# Tuning a nanobody against a DUF427 protein

The target, a DUF427 domain-containing protein from Dikarya: MSCATAKIGKTVLAKTDQWECVEGNVYFPRSSLQDSTGAFSLVKCDASTHCPWKGKASYYDIVIAETETVISEAAWYYEEPYKAAQNIKDYIAFYKNKVDVVVVVE

The starting nanobody, numbered sequentially rather than by an antibody scheme: QVQLVESGGGLVRTGGSLRLSCAASGSIASIRPIKWYRQAPGLQREWIATILRTRPPIYASSVEGRFTGSRENEETVYLYLNNLEPEDTAVYYCEVSDEELGVDYWGQGTQVTVSS

Structure prediction before any mutation:
């Protein structure tokens, strides 16, 4: 059974058995976000970057409710990716130095 | 030792408004977020808002824009319910979690009934 998870401490942000892996990053479908308990919030911030073949990435800060801490620019997504990256449109990826991302393949 | 008491529920017509209160006591209630949940008949409890101490509240998408939370002081939070619909009929609960002990504390609930 294969599973991808993203966590900060004990707060689970996303968990899914279906994800995309692109350039070593795990991209989670938005339906996999564990946001129905109010344990965290994704807050769009002003940061953006550009990739020549994926397009413009938008970024989120992550607010952890329990500690009320903010992890700045910790996640990104492509709202309007170029043609070659349509498979990750609106998927969310997390920086591994800020978020604990674990993939188990069985 | 945490005690939570909800109040302010009642019967209101579609489009009406109510203000719910959660009176919270105990050391952990003053230092932790207070969450609002609701439970309609036959359904599971649904998280709807988290009232933070130092940051704006977090809302479920189903109520964002219609419900507003606020913290009055260390012991009291409010949930303002606006533009109510019959689907908002539920028992409303406040909750606080002690993550270190793995214990959730709940109030008794306050009934909100929205008539057409």
């Amino acid at each position: 059974m294969s599973c991808a998870t993203a966590k900060i401490g004990k707060t689970v942000l996303a968990k899914t058995d279906q994800w995309e892996c692109v350039e070593g990053n795990v991209y989670f479908p938005r339906s996999s976000l564990q946001d129905s308990t109010g344990a965290f919030s994704l807050v769009k911030c002003d940061a953006s970057t550009h990739c020549p073949w994926k397009g413009k990435a938008s970024y989120y800060d992550i607010v952890i409710a329990e500690t009320e801490t903010v992890i700045s620019e910790a996640a990104w997504y492509y709202e309007e990716p170029y043609k070659a990256a349509q498979n990750i449109k609106d998927y969310i990826a997390f920086y591994k130095n800020k978020v604990d991302v674990v993939v188990v393949v069985e | 030792q945490v005690q939570l008491v909800e109040s302010g529920g009642g019967l209101v017509r579609t489009g009406g408004s109510l203000r719910l209160s959660c009176a919270a006591s105990g050391s952990i209630a003053s230092i932790r977020p207070i969450k609002w949940y609701r439970q309609a008949p036959g359904l599971q409890r649904e998280w709807i808002a988290t009232i933070l101490r130092t940051r704006p509240p977090i809302y479920a998408s189903s109520v964002e824009g219609r419900f507003t939370g606020s913290r009055e002081n260390e012991e009291t939070v409010y949930l303002y319910l606006n533009n109510l619909e019959p689907e908002d009929t539920a028992v409303y609960y406040c909750e606080v979690s002690d993550e270190e002990l793995g214990v959730d504390y709940w109030g008794q609930g306050t009934q909100v009934t929205v008539s057409s």

The site spans the target's loop from Asp35 to Ala39, strand residues Phe40, Ser41, Val63 and Glu68 to Val70, and helical Ala65 and Glu66. The binder meets it mainly through CDR2, helped by CDR1, CDR3 and framework Trp47.

Every structure and effect on binding here is a computer prediction, not a measurement. Each trial makes swaps in the current lead, the best binder so far, and is compared with it.

## Trial 1: Thr50Leu

Q: Could Thr50Leu weaken the interaction?

A: Yes, it likely weakens it greatly. Thr50 in CDR2 hydrogen-bonds to the backbone of target Gly38. Leucine cannot, which may explain why the variant finds no reliable pose.

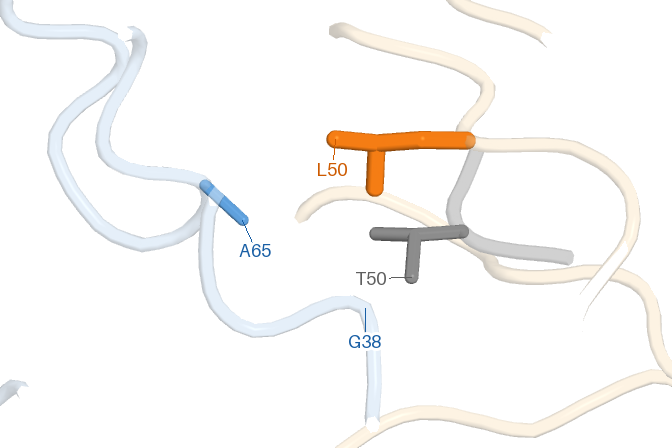
Thr50Leu near target Gly38 and Ala65, with the old side chain gray, the new one orange and target residues blue. The close-ups each come from a single predicted structure, whose polar contacts are dashed; the description keeps to bonds found in a majority of the models.

## Trial 2: Leu52Tyr

Q: Is Leu52Tyr a weaker or stronger partner?

A: Much weaker, the prediction says. Leu52 in CDR2 rests against target Ala65 and Glu68. Tyrosine yields no dependable complex, perhaps because its rigid ring is too bulky.

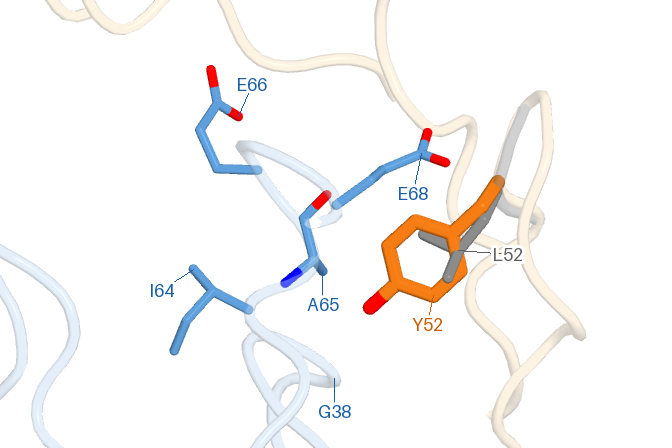
Leu52Tyr, overlaid on the earlier pose, near target Ala65, Glu66 and Glu68.

## Trial 3: Ile58Val

Q: How does Ile58Val compare in affinity?

A: It is predicted to fall far short. Ile58 in CDR2 touches target Ser41. Valine is just one carbon smaller, yet placement becomes uncertain, suggesting that reach matters here.

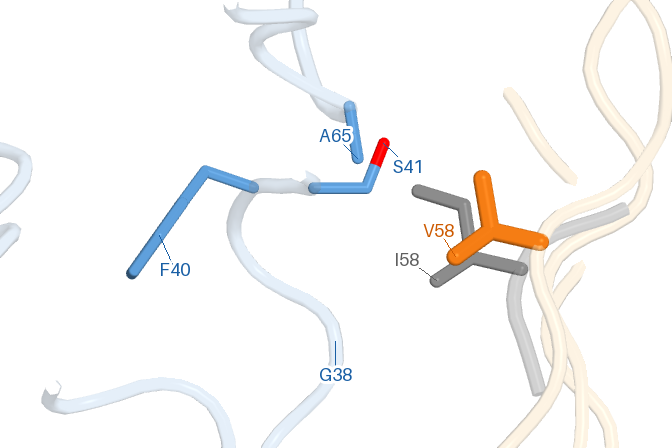
Ile58Val near target Phe40 and Ser41.

## Trial 4: Lys35Ser/Leu52Glu

Q: Would binding be better or worse after Lys35Ser/Leu52Glu?

A: Far worse, as modelled, with no settled pose. Serine probably cannot reach the backbone of target Thr37, where CDR1's Lys35 hydrogen-bonds, while glutamate brings negative charge toward target Glu68. Either could be responsible.

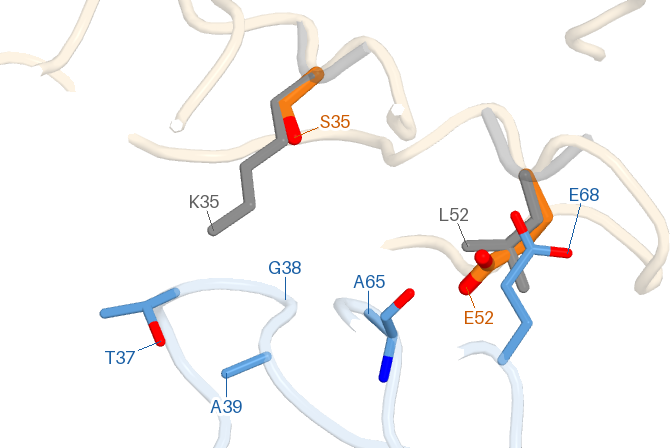
Lys35Ser/Leu52Glu, overlaid on the earlier pose, near target Thr37, Ala65 and Glu68.

## Trial 5: Arg55Leu

Q: Is Arg55Leu likely to hurt the interaction?

A: No, it should help, and it becomes the current lead. Leucine keeps this CDR2 position against target Glu68 and Val70 and adds a backbone hydrogen bond to Glu68, although binder Arg53 loses its salt bridge there. A compact hydrophobic group plausibly suits the valine better.

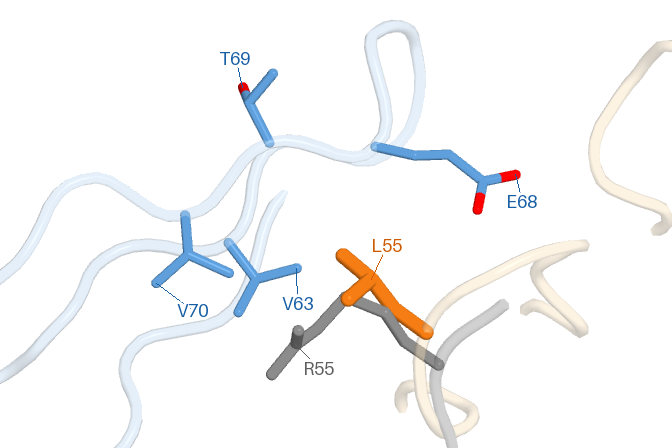
Arg55Leu near target Glu68, Thr69 and Val70.

## Trial 6: Thr50Ile

Q: Could Thr50Ile weaken binding?

A: Yes, a large loss is predicted. Isoleucine touches target Gly38 without threonine's hydrogen bond, and binder Lys35 loses its bond to target Thr37. The hydroxyl seems to matter more than the branched shape.

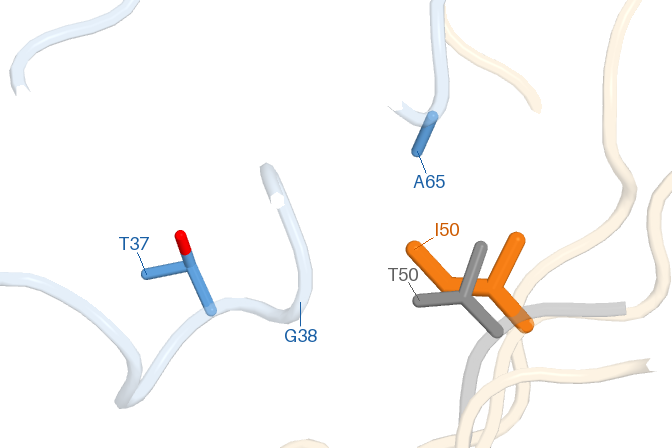
Thr50Ile near target Thr37 and Gly38.

## Trial 7: Arg53Lys/Leu55Trp

Q: Does Arg53Lys/Leu55Trp make a weaker or stronger partner?

A: Much weaker, by prediction. Both CDR2 positions keep their backbone bonds to target Glu68, but tryptophan lies against target Val63 and Val70 instead of Glu68 and Val70. Its bulk may fit poorly, though this trial cannot separate the swaps.

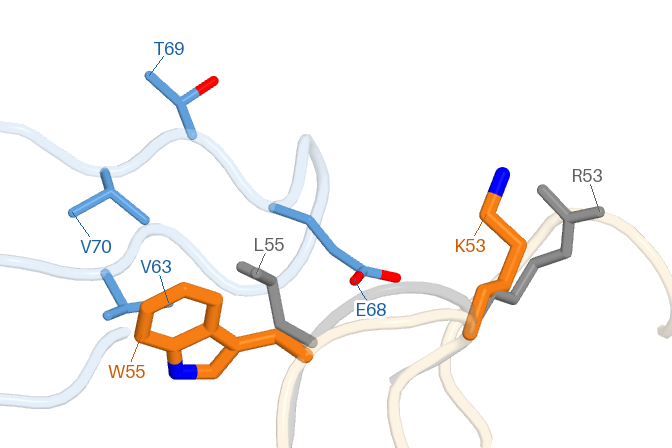
Arg53Lys/Leu55Trp near target Val63, Glu68 and Val70.

## Trial 8: Ile58Phe

Q: How does Ile58Phe compare with the current lead?

A: It is predicted to outperform it and takes its place. Isoleucine touches only target Ser41, whereas the ring also reaches Phe40, Val63 and Ala65, apparently filling a largely hydrophobic patch. Binder Pro33 now meets target Ala65 too.

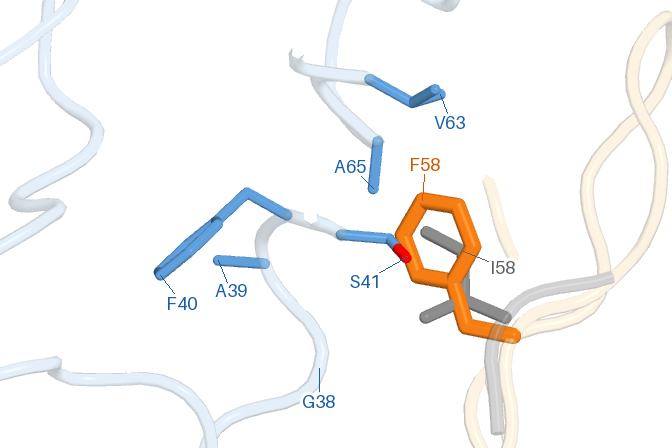
Ile58Phe near target Phe40, Ser41, Val63 and Ala65.

## Trial 9: Arg53Lys

Q: Would Arg53Lys bind better or worse?

A: Neither; it should be similar, so the lead stays. Both residues bond to target Glu68 through their backbone. This points to tryptophan as the likelier problem in trial 7.

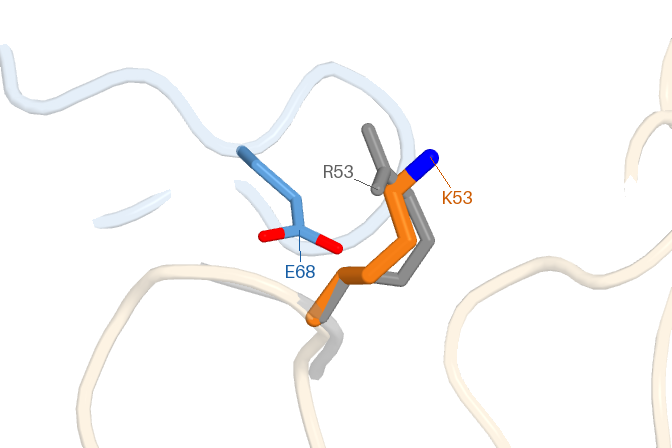
Arg53Lys beside target Glu68.

## Trial 10: Arg53Phe

Q: Is Arg53Phe likely to hurt?

A: No, predicted binding stays about the same, and the lead is unchanged. The backbone bond to target Glu68 persists, and the ring adds contact there without evident benefit. Positive charge seems dispensable here.

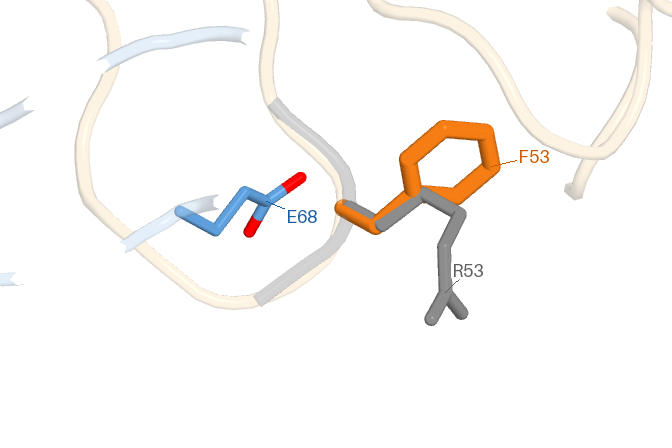
Arg53Phe beside target Glu68.

## Trial 11: Thr50Asn/Glu99Lys

Q: Could Thr50Asn/Glu99Lys weaken the interaction?

A: Yes, it likely does. Asparagine keeps the bond to target Gly38, and lysine in CDR3 removes a like-charge pairing with target Glu66 while still touching it. However, binder Pro33 leaves target Ala65 and binder Leu52 leaves target Glu68. Which swap costs that packing is unclear.

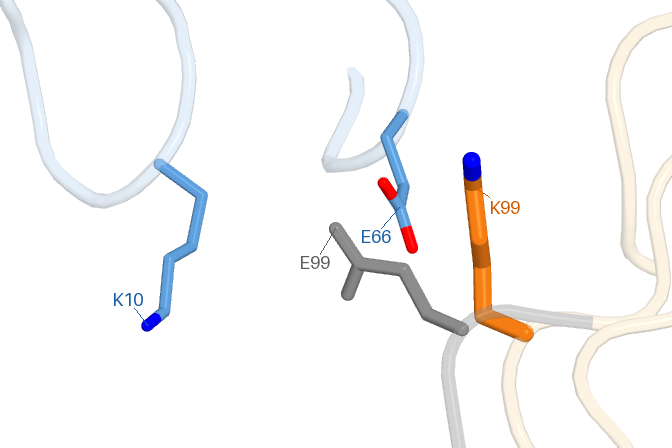
Glu99Lys with target Lys10 and Glu66.

## Trial 12: Arg32Ser/Phe58Leu

Q: Is Arg32Ser/Phe58Leu a weaker or stronger partner?

A: Weaker, the modelling suggests. Serine gives up CDR1's salt bridge to target Glu66, with no lasting contact in return. Leucine keeps target Ser41 and Val63 but misses Phe40 and Ala65. Either loss could contribute.

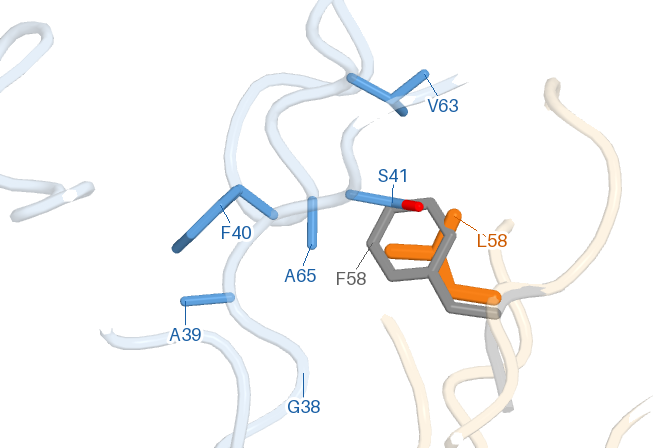
Phe58Leu near target Phe40, Ser41, Val63 and Ala65.

## Trial 13: Arg32Gly/Leu52Met

Q: How does Arg32Gly/Leu52Met compare in affinity?

A: It is predicted to bind better and becomes the current lead. Glycine also abandons the salt bridge, while flexible methionine adds target Val63 to Ala65 and Glu68. Binder Leu55 gains target Thr69, and binder Phe58 trades target Val63 for Gly38. Neither swap earns the credit alone, but the bridge appears optional.

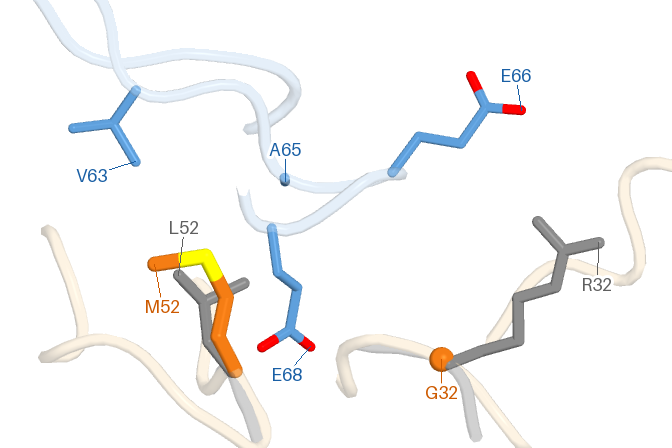
Arg32Gly/Leu52Met near target Val63, Ala65, Glu66 and Glu68.

## Trial 14: Met52Asn

Q: Would binding be better or worse after Met52Asn?

A: Far worse, in the prediction, and no trustworthy pose emerges. A short polar amide probably cannot replace methionine's nonpolar contact with target Val63, Ala65 and Glu68.

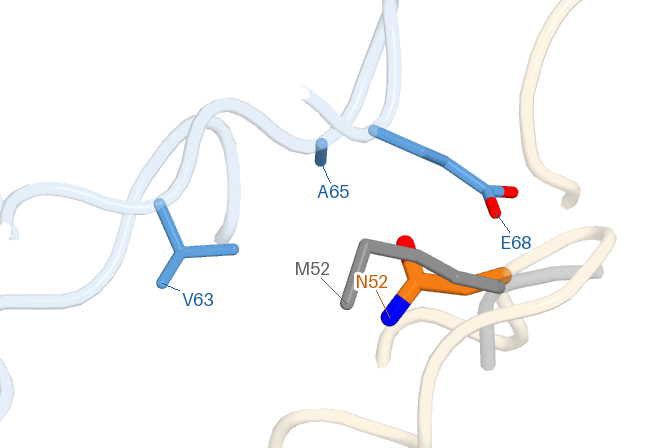
Met52Asn near target Val63, Ala65 and Glu68.

## Trial 15: Lys35Arg/Phe58Tyr

Q: Is Lys35Arg/Phe58Tyr likely to hurt?

A: Yes, it probably hurts binding. Arginine preserves lysine's contacts with target Thr37 and Gly38. Tyrosine adds hydrogen bonds to the backbone of target Gly38 and Phe40 but loses Ala65, while binder Pro33 gains target Glu68. The contacts do not clearly explain the decline.

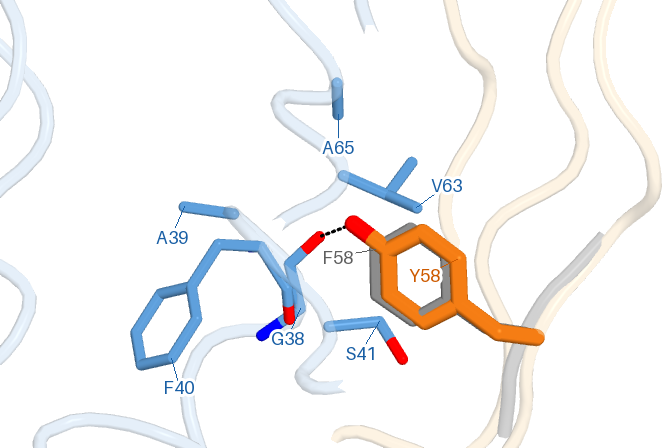
Phe58Tyr near target Gly38, Phe40, Ser41 and Ala65.

## Trial 16: Leu55Ile/Phe58Asn

Q: Could Leu55Ile/Phe58Asn weaken binding?

A: Yes, severely, the prediction says. Isoleucine loses target Thr69, and asparagine retains only target Ser41. Binder Pro33 leaves target Ala65, and binder Thr50 loses its bond to target Gly38, suggesting that the pair loosens the wider interface.

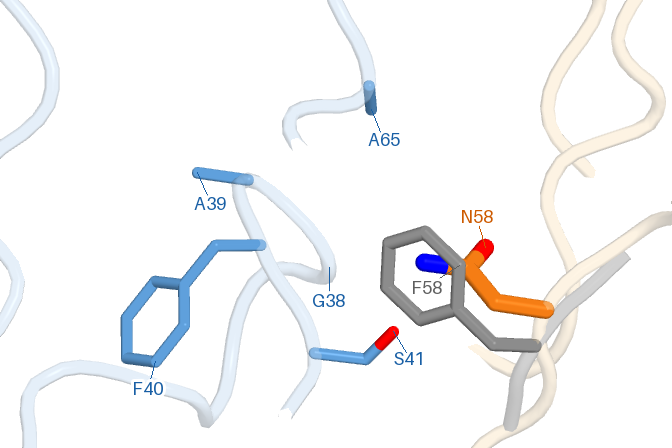
Phe58Asn near target Gly38, Phe40, Ser41 and Ala65.

## Trial 17: Thr54Ile/Phe58Gln

Q: Is Thr54Ile/Phe58Gln a weaker or stronger partner?

A: It is expected to be much weaker. Isoleucine in CDR2 keeps the backbone bond to target Glu68 but loses threonine's side-chain bond. Glutamine bonds to target Ser41 yet surrenders the ring's other contacts. Binder Met52 and Leu55 lose target Val63 and Thr69 respectively, though Leu55 gains a backbone bond to Glu68. Both swaps may contribute.

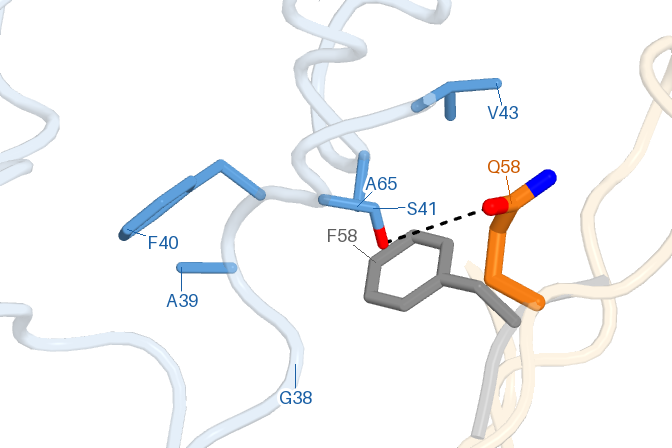
Phe58Gln near target Gly38, Phe40, Ser41 and Ala65.

## Trial 18: Leu55Arg/Phe58Ile

Q: How does Leu55Arg/Phe58Ile compare with the current lead?

A: Its predicted affinity falls short. Restoring these starting residues loses target Thr69 at binder position 55, and target Gly38 and Ala65 at position 58, consistent with trials 5 and 8.

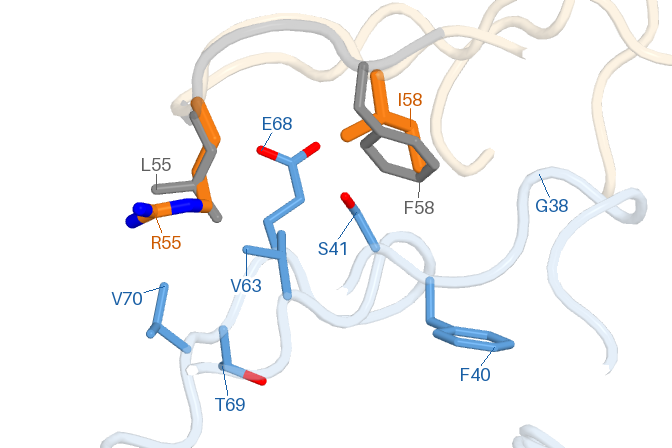
Leu55Arg/Phe58Ile near target Phe40, Ser41, Glu68 and Val70.

## Trial 19: Phe58Leu

Q: Would Phe58Leu bind better or worse?

A: Worse, as modelled. Leucine holds target Phe40 and Ser41 but not Gly38 or Ala65. This single swap suggests that hydrophobicity needs the ring's breadth too.

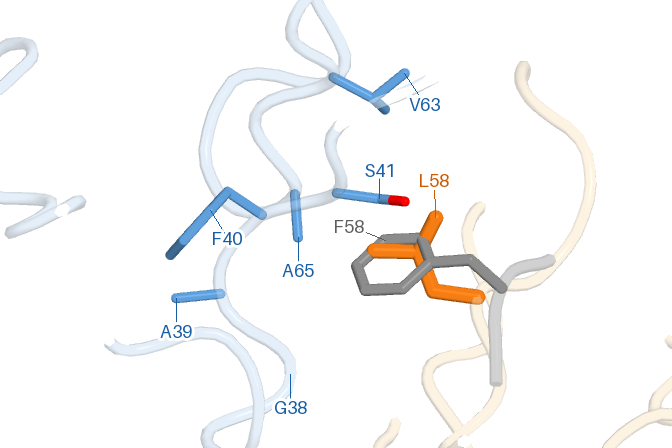
Phe58Leu near target Gly38, Phe40, Ser41 and Ala65.

## The resulting design

The best design, from trial 13, carries Arg32Gly/Leu52Met/Arg55Leu/Ile58Phe. It is predicted to bind far better than the start, with a confidently modelled interface.

Its sequence: QVQLVESGGGLVRTGGSLRLSCAASGSIASIGPIKWYRQAPGLQREWIATIMRTLPPFYASSVEGRFTGSRENEETVYLYLNNLEPEDTAVYYCEVSDEELGVDYWGQGTQVTVSS

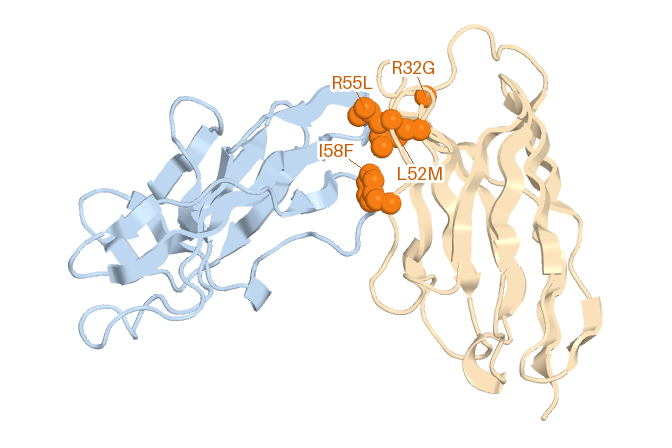
The final complex, with the target pale blue, the binder pale orange and side chains that differ from the start as orange spheres.

## What this target wants

The predictions favor well-fitted hydrophobic side chains in CDR2: phenylalanine at 58 over target Gly38, Phe40, Ser41 and Ala65; methionine, or leucine, at 52 against target Ala65 and Glu68; and leucine at 55 along target Glu68 to Val70.

They also favor keeping the binder's hydrogen bonds from Lys35 and Thr50 to the target's loop backbone, and from Thr54 to target Glu68, although positions 35 and 54 change only in paired swaps. Binder Trp47 covers that loop but goes untested. Position 53 tolerates different side chains, and salt bridges to the target's glutamates appear unnecessary.

The designs that fare poorly suggest avoiding purely hydrophobic side chains at binder position 50, polar or aromatic ones at 52, tryptophan at 55, and smaller or more polar replacements for Phe58.